# Mutations in a minibinder against Protein yippee-like

The surface of Protein yippee-like covered by this 63-residue minibinder was built from loops, strands and a few helical residues. One part offered aromatic and aliphatic side chains alongside exposed backbone, and another presented lysine and arginine. All structures and outcomes described here were computed, and none was tested by experiment.

Target sequence: MDELVGPRLYSCYKCRNNVSLHDDIISKAFQGRHGRAFLFTHVMNIVVGAKEDRTLMTGLHTVADVLCGDCNEVLGWKYERAYEPTQKYKEGKFILEKSKIVKENW

Starting binder sequence: PPPYYYYDDLIEVALYLIRYYRRRGGSDRDVLKAFVEIMGIDDDDDDDREVKREMKRFIRRNQ

The predicted pose of the binder on its target:
């Protein structure tokens, strides 16, 4: 029995555009405005919005919205800069909110 | 409207709870129970079960 095995994907909850791979999750122990959030090394098919400074529980960061490339739904944020040395590991990494993504090809 | 800051790393919530309960003679079980309640951990959700397991290990290591 032949079966194509592709990667486990996440897609935009609104339009089903593929936006990330399950295997690119760094950590599930994150929280955003709308609940659980996952930290990813890479995402796809998204647009990064304007940079904004935000004070998070872990200190000052520069972040930008991450929007679905097809429908412009805000899915999470990108860490553009972390001002605390202990938080630098987040720079260039992406948060997608769990409520904004759905499993695809699982 | 949302506050000026976002939660992000849940380890910091766990660290706060560890310090809170240790000052009061609380157990690792008390810490985990509080974490589950505050964060609304859903035991029927696979992702939340992973988070809970990782927090339980983290709490145990930080005795």
């Amino acid at each position: 029995m032949d079966e194509l095995v592709g990667p486990r994907l996440y897609s935009c909850y609104k339009c089903r555009n593929n936006v990330s791979l399950h295997d690119d999750i760094i950590s599930k122990a994150f929280q955003g405005r709308h609940g659980r959030a996952f930290l990813f090394t890479h995402v796809m098919n998204i647009v990064v919005g304007a940079k904004e400074d935000r004070t998070l529980m872990t200190g000052l960061h520069t972040v930008a919205d991450v929007l679905c490339g097809d429908c412009n739904e805000v899915l999470g944020w990108k860490y553009e800069r972390a001002y605390e040395p202990t938080q630098k590991y987040k720079e260039g990494k992406f948060i997608l909110e769990k409520s904004k993504i759905v499993k695809e090809n699982w | 409207p949302p506050p000026y800051y976002y939660y992000d790393d849940l380890i910091e919530v766990a660290l706060y709870l560890i310090r809170y309960y240790r000052r009061r003679g609380g157990s690792d079980r008390d810490v985990l129970k509080a974490f589950v309640e505050i964060m609304g951990i859903d035991d029927d959700d696979d992702d939340d079960r992973e988070v809970k397991r990782e927090m339980k290990r983290f709490i145990r290591r930080n005795q």

In the starting model, binder residues Y6, D8 and L10 formed backbone hydrogen bonds with target M57, Q31 and A29, respectively. Further along the binder, D45, D47, D48 and E50 formed salt bridges with a basic patch comprising target K28, R36 and K98. Each mutant was made from, and compared with, the best design up to that point, here called the working design.

## D to R at position 48

The binder with D to R at position 48 was predicted to underperform the working design. D48, in helix 3, had formed a salt bridge with target R36, whereas the mutant could not be placed on the target with confidence. Reversing the charge probably replaced an attraction with a repulsion, and the aspartate was retained.

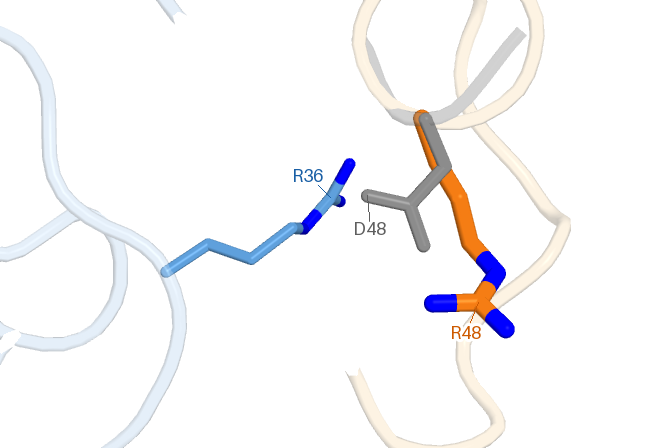
D to R at position 48 beside target R36, with the old side chain in gray, the new one in orange and the target in blue. In every panel, a dashed line is a polar contact in that particular model; the description keeps to bonds found in a majority of the models.

## P to Y at position 2, Y to Q at 5, D to S at 8 and I to L at 41

Versus the working design, the mutant combining P to Y at position 2, Y to Q at 5, D to S at 8 and I to L at 41 was predicted to bind worse. No reliable pose emerged, and the set was discarded. Of these loop residues, P2 had made no steady contact, while Y5 and I41 had only grazed target T55 and R36.

D8, by contrast, had packed against target F30, L56 and T58, hydrogen-bonded to T58 and Y79, and formed a salt bridge with K90. A short, neutral serine would struggle to do the same, which made it the likeliest cause, although the mutations were not separated.

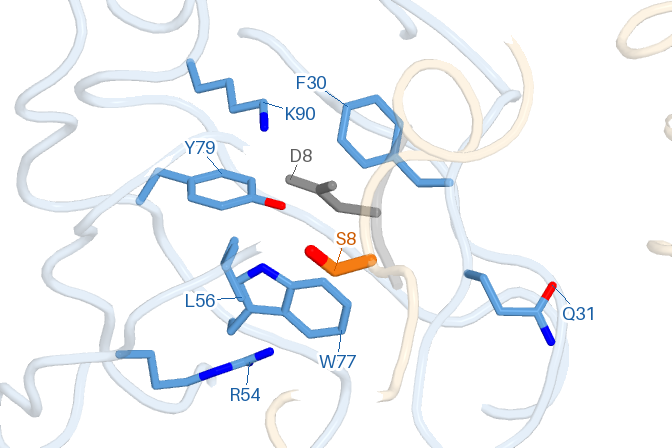
D to S at position 8 among target F30, Q31, L56, Y79 and K90.

## D to E at position 45

With D to E at position 45 in place, the binder was expected to hold the target about as before. This loop residue kept its salt bridge with target K98, and binder D8 gained packing against target Y79. The loop apparently accommodated the extra methylene group in this setting, but the mutation was not carried forward.

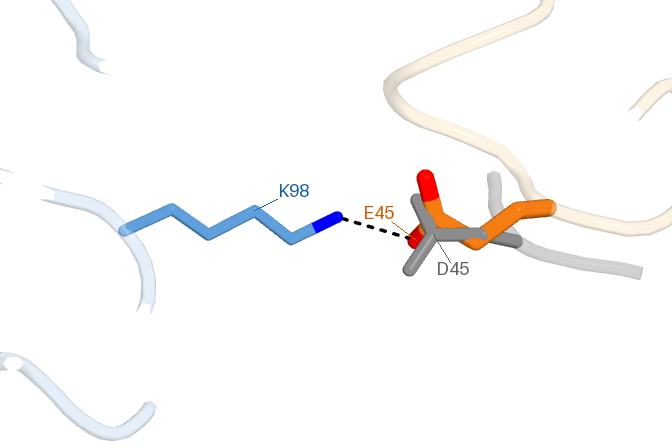
D to E at position 45 beside target K98.

## V to F at position 13

When V to F at position 13 was introduced, predicted affinity held roughly steady. V13, in helix 1, had rested against target M57. Phenylalanine found no lasting partner on the target, and binder Y6 lost its packing against target L56. Those contacts therefore seemed dispensable here, though with nothing gained, valine stayed.

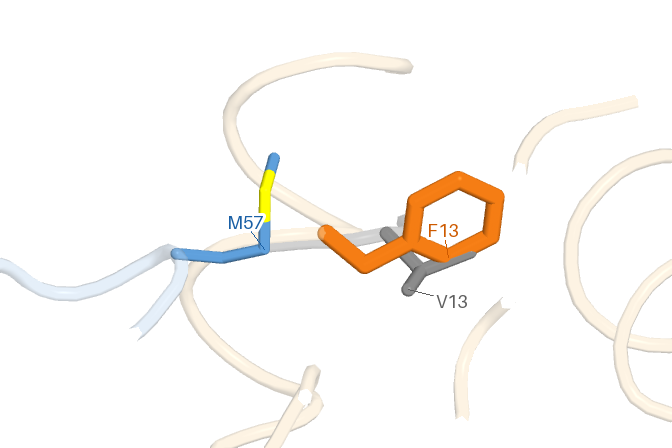
V to F at position 13 near target M57.

## M to R at position 55

For M to R at position 55, the prediction was sharply reduced binding. M55, in helix 3, had only brushed target A29, yet the mutant had no dependable pose. So slight a contact did not explain so large a loss. Methionine may have supported the binder's own helical packing, where a charge would be costly, and it was kept.

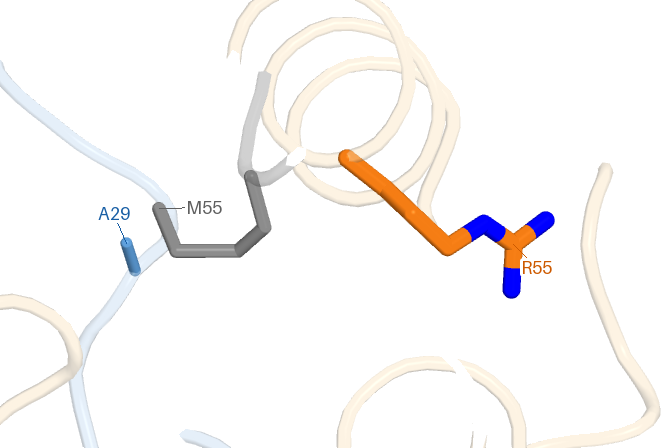
M to R at position 55 near target A29, with the mutant laid onto the earlier design's pose.

## D to L at position 48

The computed effect of D to L at position 48 was unfavorable for binding. Leucine could not reproduce the salt bridge to target R36, and the mutant's placement was uncertain. Since a neutral and a positive replacement had both fared worse, the negative charge itself probably mattered. D48 remained.

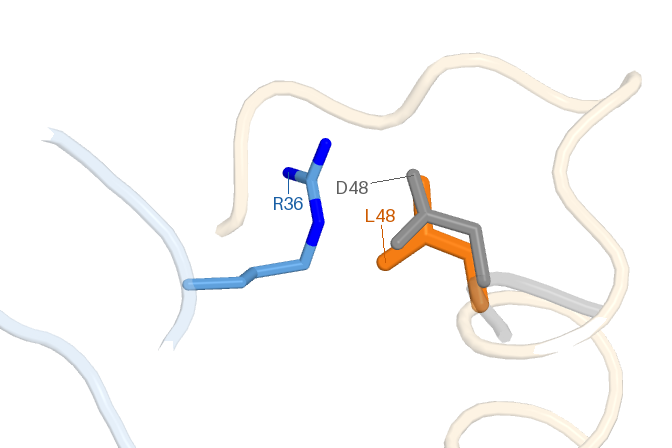
D to L at position 48 beside target R36.

## E to D at position 12

The binder with E to D at position 12 was predicted to outbind the working design by a wide margin, and it became the new working design. In helix 1, E12 had packed against target M57, whereas the shorter D12 lay against T58.

The neighboring binder residues adjusted as well. Y6 exchanged packing against target R54 for M57, Y7 replaced its packing against target Q31 with a backbone hydrogen bond, L10 gained contact with Q31, and D8 lost its hydrogen bond to T58. With charge unchanged, the benefit plausibly came from side-chain length, the smaller acid letting the loop settle differently around M57.

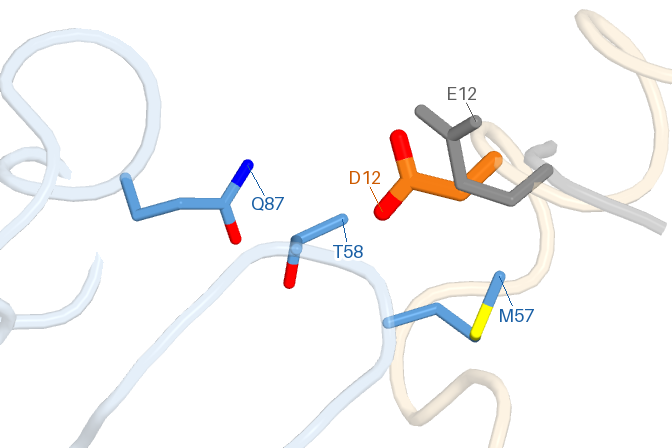
E to D at position 12 with target M57, T58 and Q87.

## D to E at positions 12 and 47, and E to D at 50 and 54

Against the new working design, D to E at positions 12 and 47 together with E to D at 50 and 54 was modelled as binding far worse. The mutant lacked a trustworthy pose and was set aside. In helix 3, D47 had packed against target K28 and F38 and formed salt bridges with K28 and K98. E50 had also paired with K28, while E54 had only skimmed target S27 and A29.

Every charge was conserved, which pointed to geometry. However, the set also undid the favorable mutation at position 12, so the loss could not be assigned specifically to helix 3.

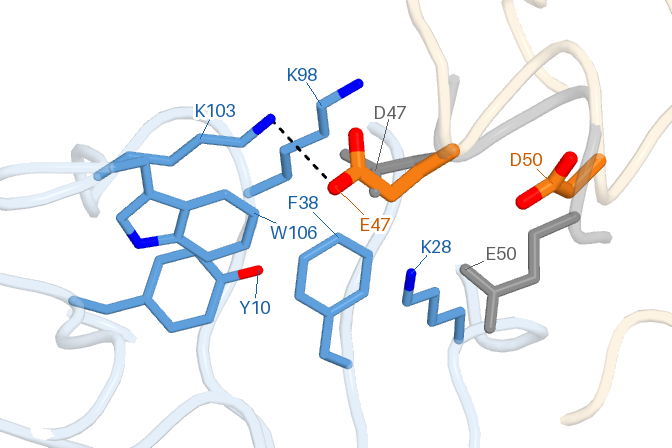
D to E at position 47 and E to D at position 50, with target residues including K28, F38 and K98.

## V to T at position 13

Once V to T at position 13 was made, the binder was predicted to hold the target much more loosely, and valine was retained. Neither residue contacted the target steadily in this background. Nevertheless, binder Y6 lost its backbone hydrogen bond and packing with target M57, and Y7 lost its hydrogen bond to target Q31. Hydrogen bonds gained from binder D8 to target T58 and from binder E54 to target S27 evidently did not compensate.

Threonine resembles valine in shape but replaces a methyl group with a hydroxyl. Given the earlier tolerance of phenylalanine, this position may have needed a nonpolar side chain to support the nearby loop.

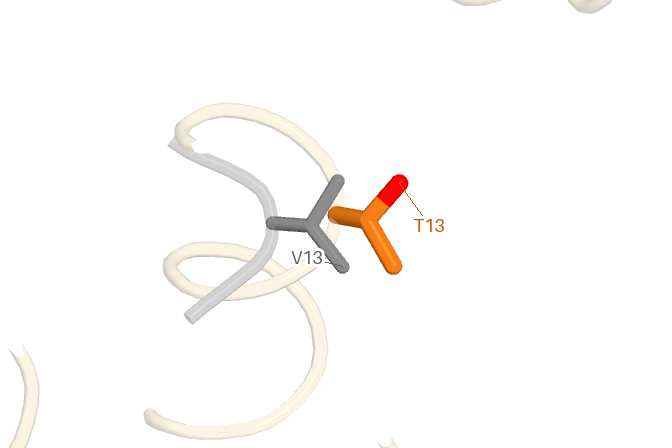
V to T at position 13, with no target residue close enough to be drawn.

## D to E at position 45, alongside D12

When D to E at position 45 was put into the design carrying D12, predicted affinity fell steeply, and the mutant was dropped. The salt bridge to target K98 survived, so the local contact did not explain the result. Elsewhere, binder Y6 lost packing against target M57, Y7 returned from hydrogen bonding to packing at target Q31, and D8 regained its bond to target T58.

These shifts reversed much of the rearrangement that had accompanied D12. A mutation that was neutral in one background had thus become costly in another.

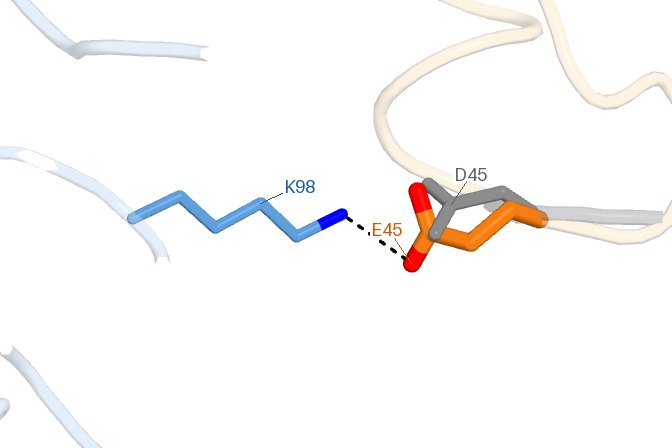
D to E at position 45 with target K98.

## D to V at position 12

The prediction for D to V at position 12 was reduced binding, so D12 stayed. Valine packed against target M57 instead of T58, as glutamate had. Binder Y6 lost its packing against M57, and the Y7 hydrogen bond and L10 packing at target Q31 disappeared. Hydrogen bonds from binder D8 to T58 and from G40 to target R36 returned. A small side chain was apparently not enough, suggesting that aspartate's combination of short reach and polarity suited the site.

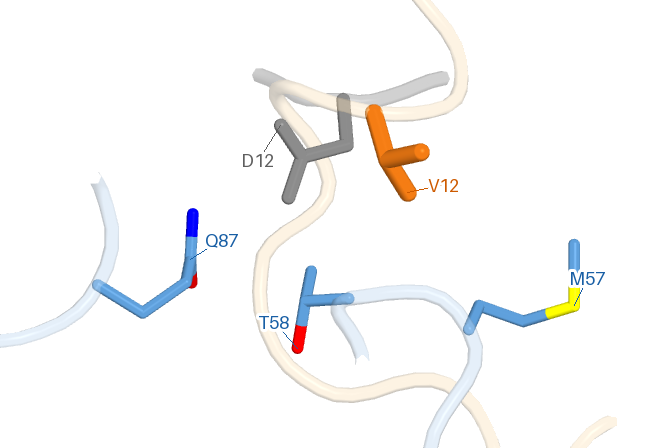
D to V at position 12 with target M57, T58 and Q87.

## D to Q at position 8

The modelled effect of D to Q at position 8 was strongly unfavorable for binding. Glutamine kept the backbone hydrogen bond with target Q31 but lay against M57, giving up the contacts with F30, L56, Y79 and K90. Binder Y6 lost its hold on M57, and Y7 shifted onto target L56 and W77. The longer, uncharged side chain probably could not anchor the loop at the same site, and aspartate was kept.

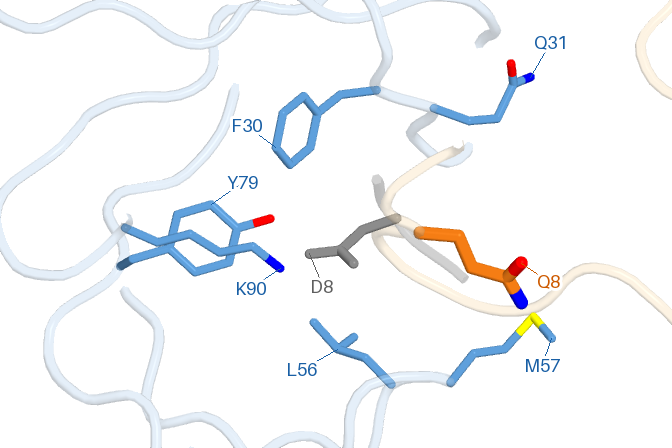
D to Q at position 8 among target F30, Q31, L56, M57, Y79 and K90.

## M to V at position 39

The binder with M to V at position 39 was predicted to outbind the working design and took its place. M39, in helix 2, had made a backbone hydrogen bond to target R36, whereas valine only lightly touched Q31 and R36. Binder Y7 exchanged its hydrogen bond to Q31 for packing, while Y6 and L10 lost packing against target M57 and Q31, respectively.

These contacts did not account for the gain, which may have arisen within the binder's fold. They also showed that several contacts lost in earlier, poorer mutants were not essential in themselves.

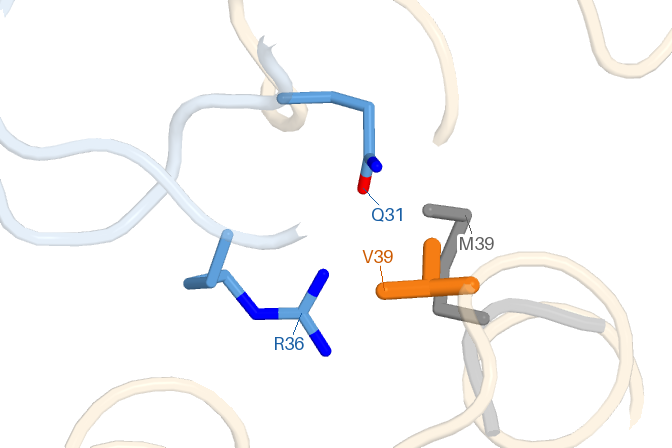
M to V at position 39 near target Q31 and R36.

## V to T at position 13, alongside V39

Versus the working design, now carrying D12 and V39, V to T at position 13 was computed to bind far worse and was again rejected. A marginal contact between V13 and target M57 vanished, as did the packing of binder Y7 against target Q31. These small changes hardly explained the penalty, but its recurrence supported an indirect role for a nonpolar residue here.

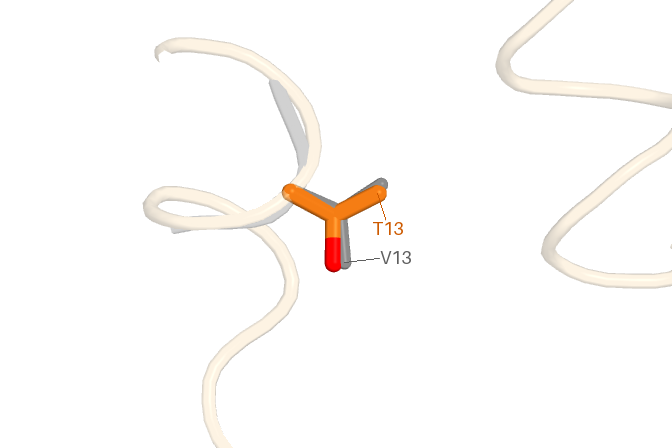
V to T at position 13, with no target residue near enough to appear.

## S to T at position 27

With S to T at position 27 of the binder, the target was expected to be bound much as before. Neither residue made steady contact from this loop, so the added methyl group presumably had little bearing on the interface. The working design kept serine.

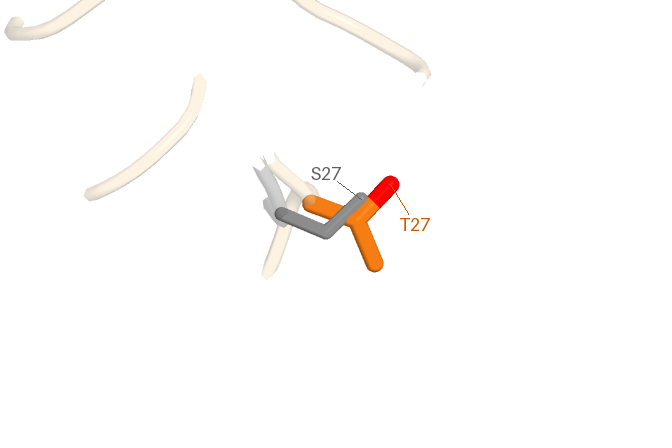
S to T at binder position 27, with no target residue close enough to be shown.

## Y to F at position 6

When Y to F at position 6 was introduced, computed affinity was essentially unchanged. Phenylalanine preserved the loop's backbone hydrogen bond with target M57 and added packing against L56. The tyrosine hydroxyl seemed unnecessary, as would be expected for a contact made through the main chain. The mutation was not carried forward.

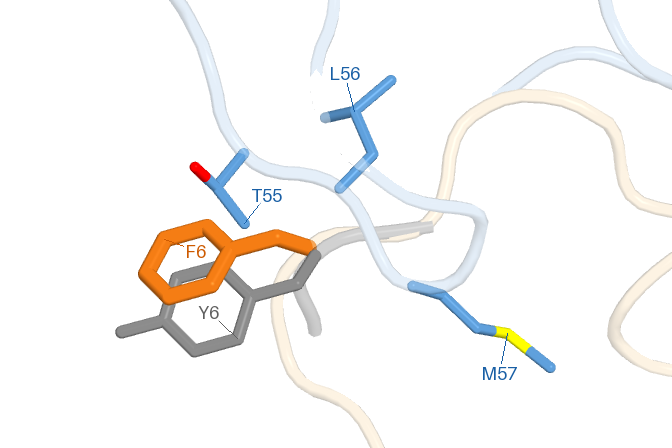
Y to F at position 6 beside target T55, L56 and M57.

## Y to L at position 4, Y to N at 6, Y to I at 7 and I to H at 11

For Y to L at position 4, Y to N at 6, Y to I at 7 and I to H at 11, the prediction was enhanced binding, and all four entered the working design. L4 packed against target M57, where Y4 had made no steady contact. N6 kept the backbone bond with M57, packed against target L56 and added a hydrogen bond to the backbone of T55. I7 only grazed target Q31 and M57, against which Y7 had packed, and H11 in helix 1 remained peripheral, near target S27 and A29.

Leucine suits a methionine surface, and asparagine's amide suits exposed backbone. Either could have contributed, but no mutant isolated any of the four changes.

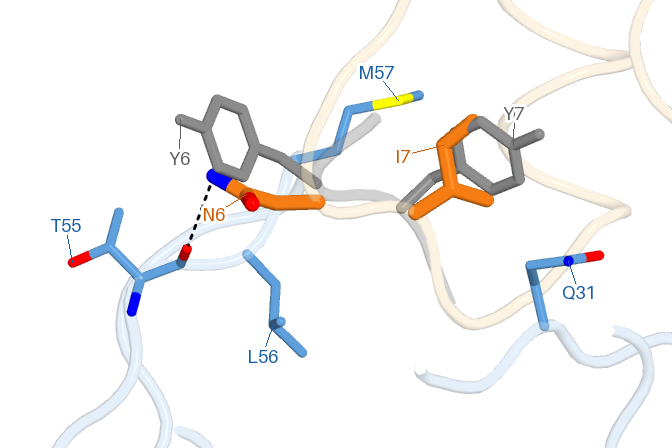
Y to N at position 6 and Y to I at position 7, with target Q31, T55, L56 and M57.

## D to N at position 8

The predicted effect of D to N at position 8 was unfavorable for binding, and aspartate was retained. Asparagine kept the backbone pairing with target Q31, made a further bond to that backbone and packed against W77, but lost the contacts with F30, L56, Y79 and K90. Binder D9 took over the salt bridge to K90, and V39 gained a backbone hydrogen bond to target R36, without making up the difference. Because asparagine is nearly the size of aspartate, the result suggested that the charge was needed at position 8 itself.

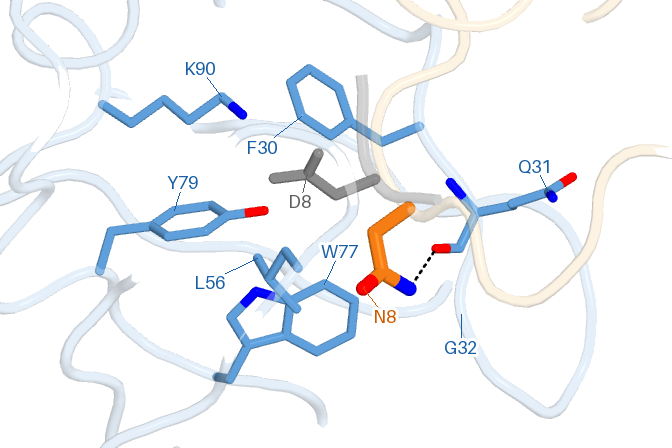
D to N at position 8 among target F30, Q31, L56, W77, Y79 and K90.

## The final design and the preferences of the target

The best design overall carried L4, N6, I7, H11, D12 and V39. It was predicted to bind far better than the starting design, and its interface was modelled with confidence.

Final binder sequence: PPPLYNIDDLHDVALYLIRYYRRRGGSDRDVLKAFVEIVGIDDDDDDDREVKREMKRFIRRNQ

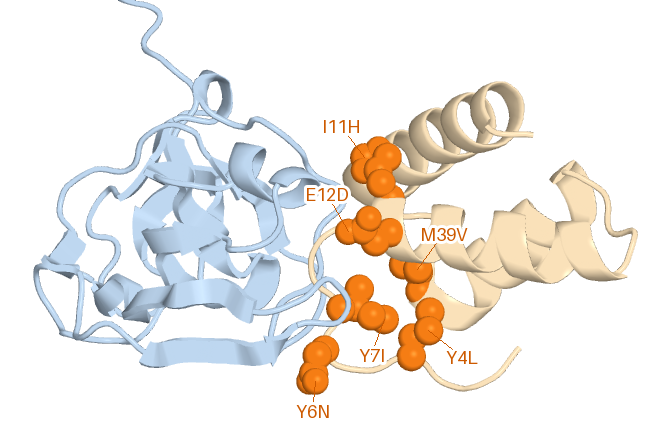
The whole final complex, with the target in pale blue, the binder in pale orange and the side chains that differ from the start as orange spheres.

The predictions favored a binder whose positions 6, 8 and 10 paired with the backbone of target M57, Q31 and A29, with D9 and L10 packed against target F30. Aspartate was preferred at position 8, where it reached target Y79 and K90, and at position 12, where it lay against target T58. Position 6 was more permissive, and L4, N6, I7 and H11 were favored as a group. Valine was preferred to methionine at position 39, for reasons the contacts left open.

At the target's basic patch of K28, R36 and K98, the predictions favored keeping binder D45, D47, D48 and E50, with V51 packed alongside. They disfavored removing the charge at position 8 or 48, and placing threonine at 13 or arginine at 55, even though those last two sites scarcely met the target. They also argued against treating aspartate and glutamate as interchangeable, since on this surface the reach of an acidic side chain appeared to matter along with its charge.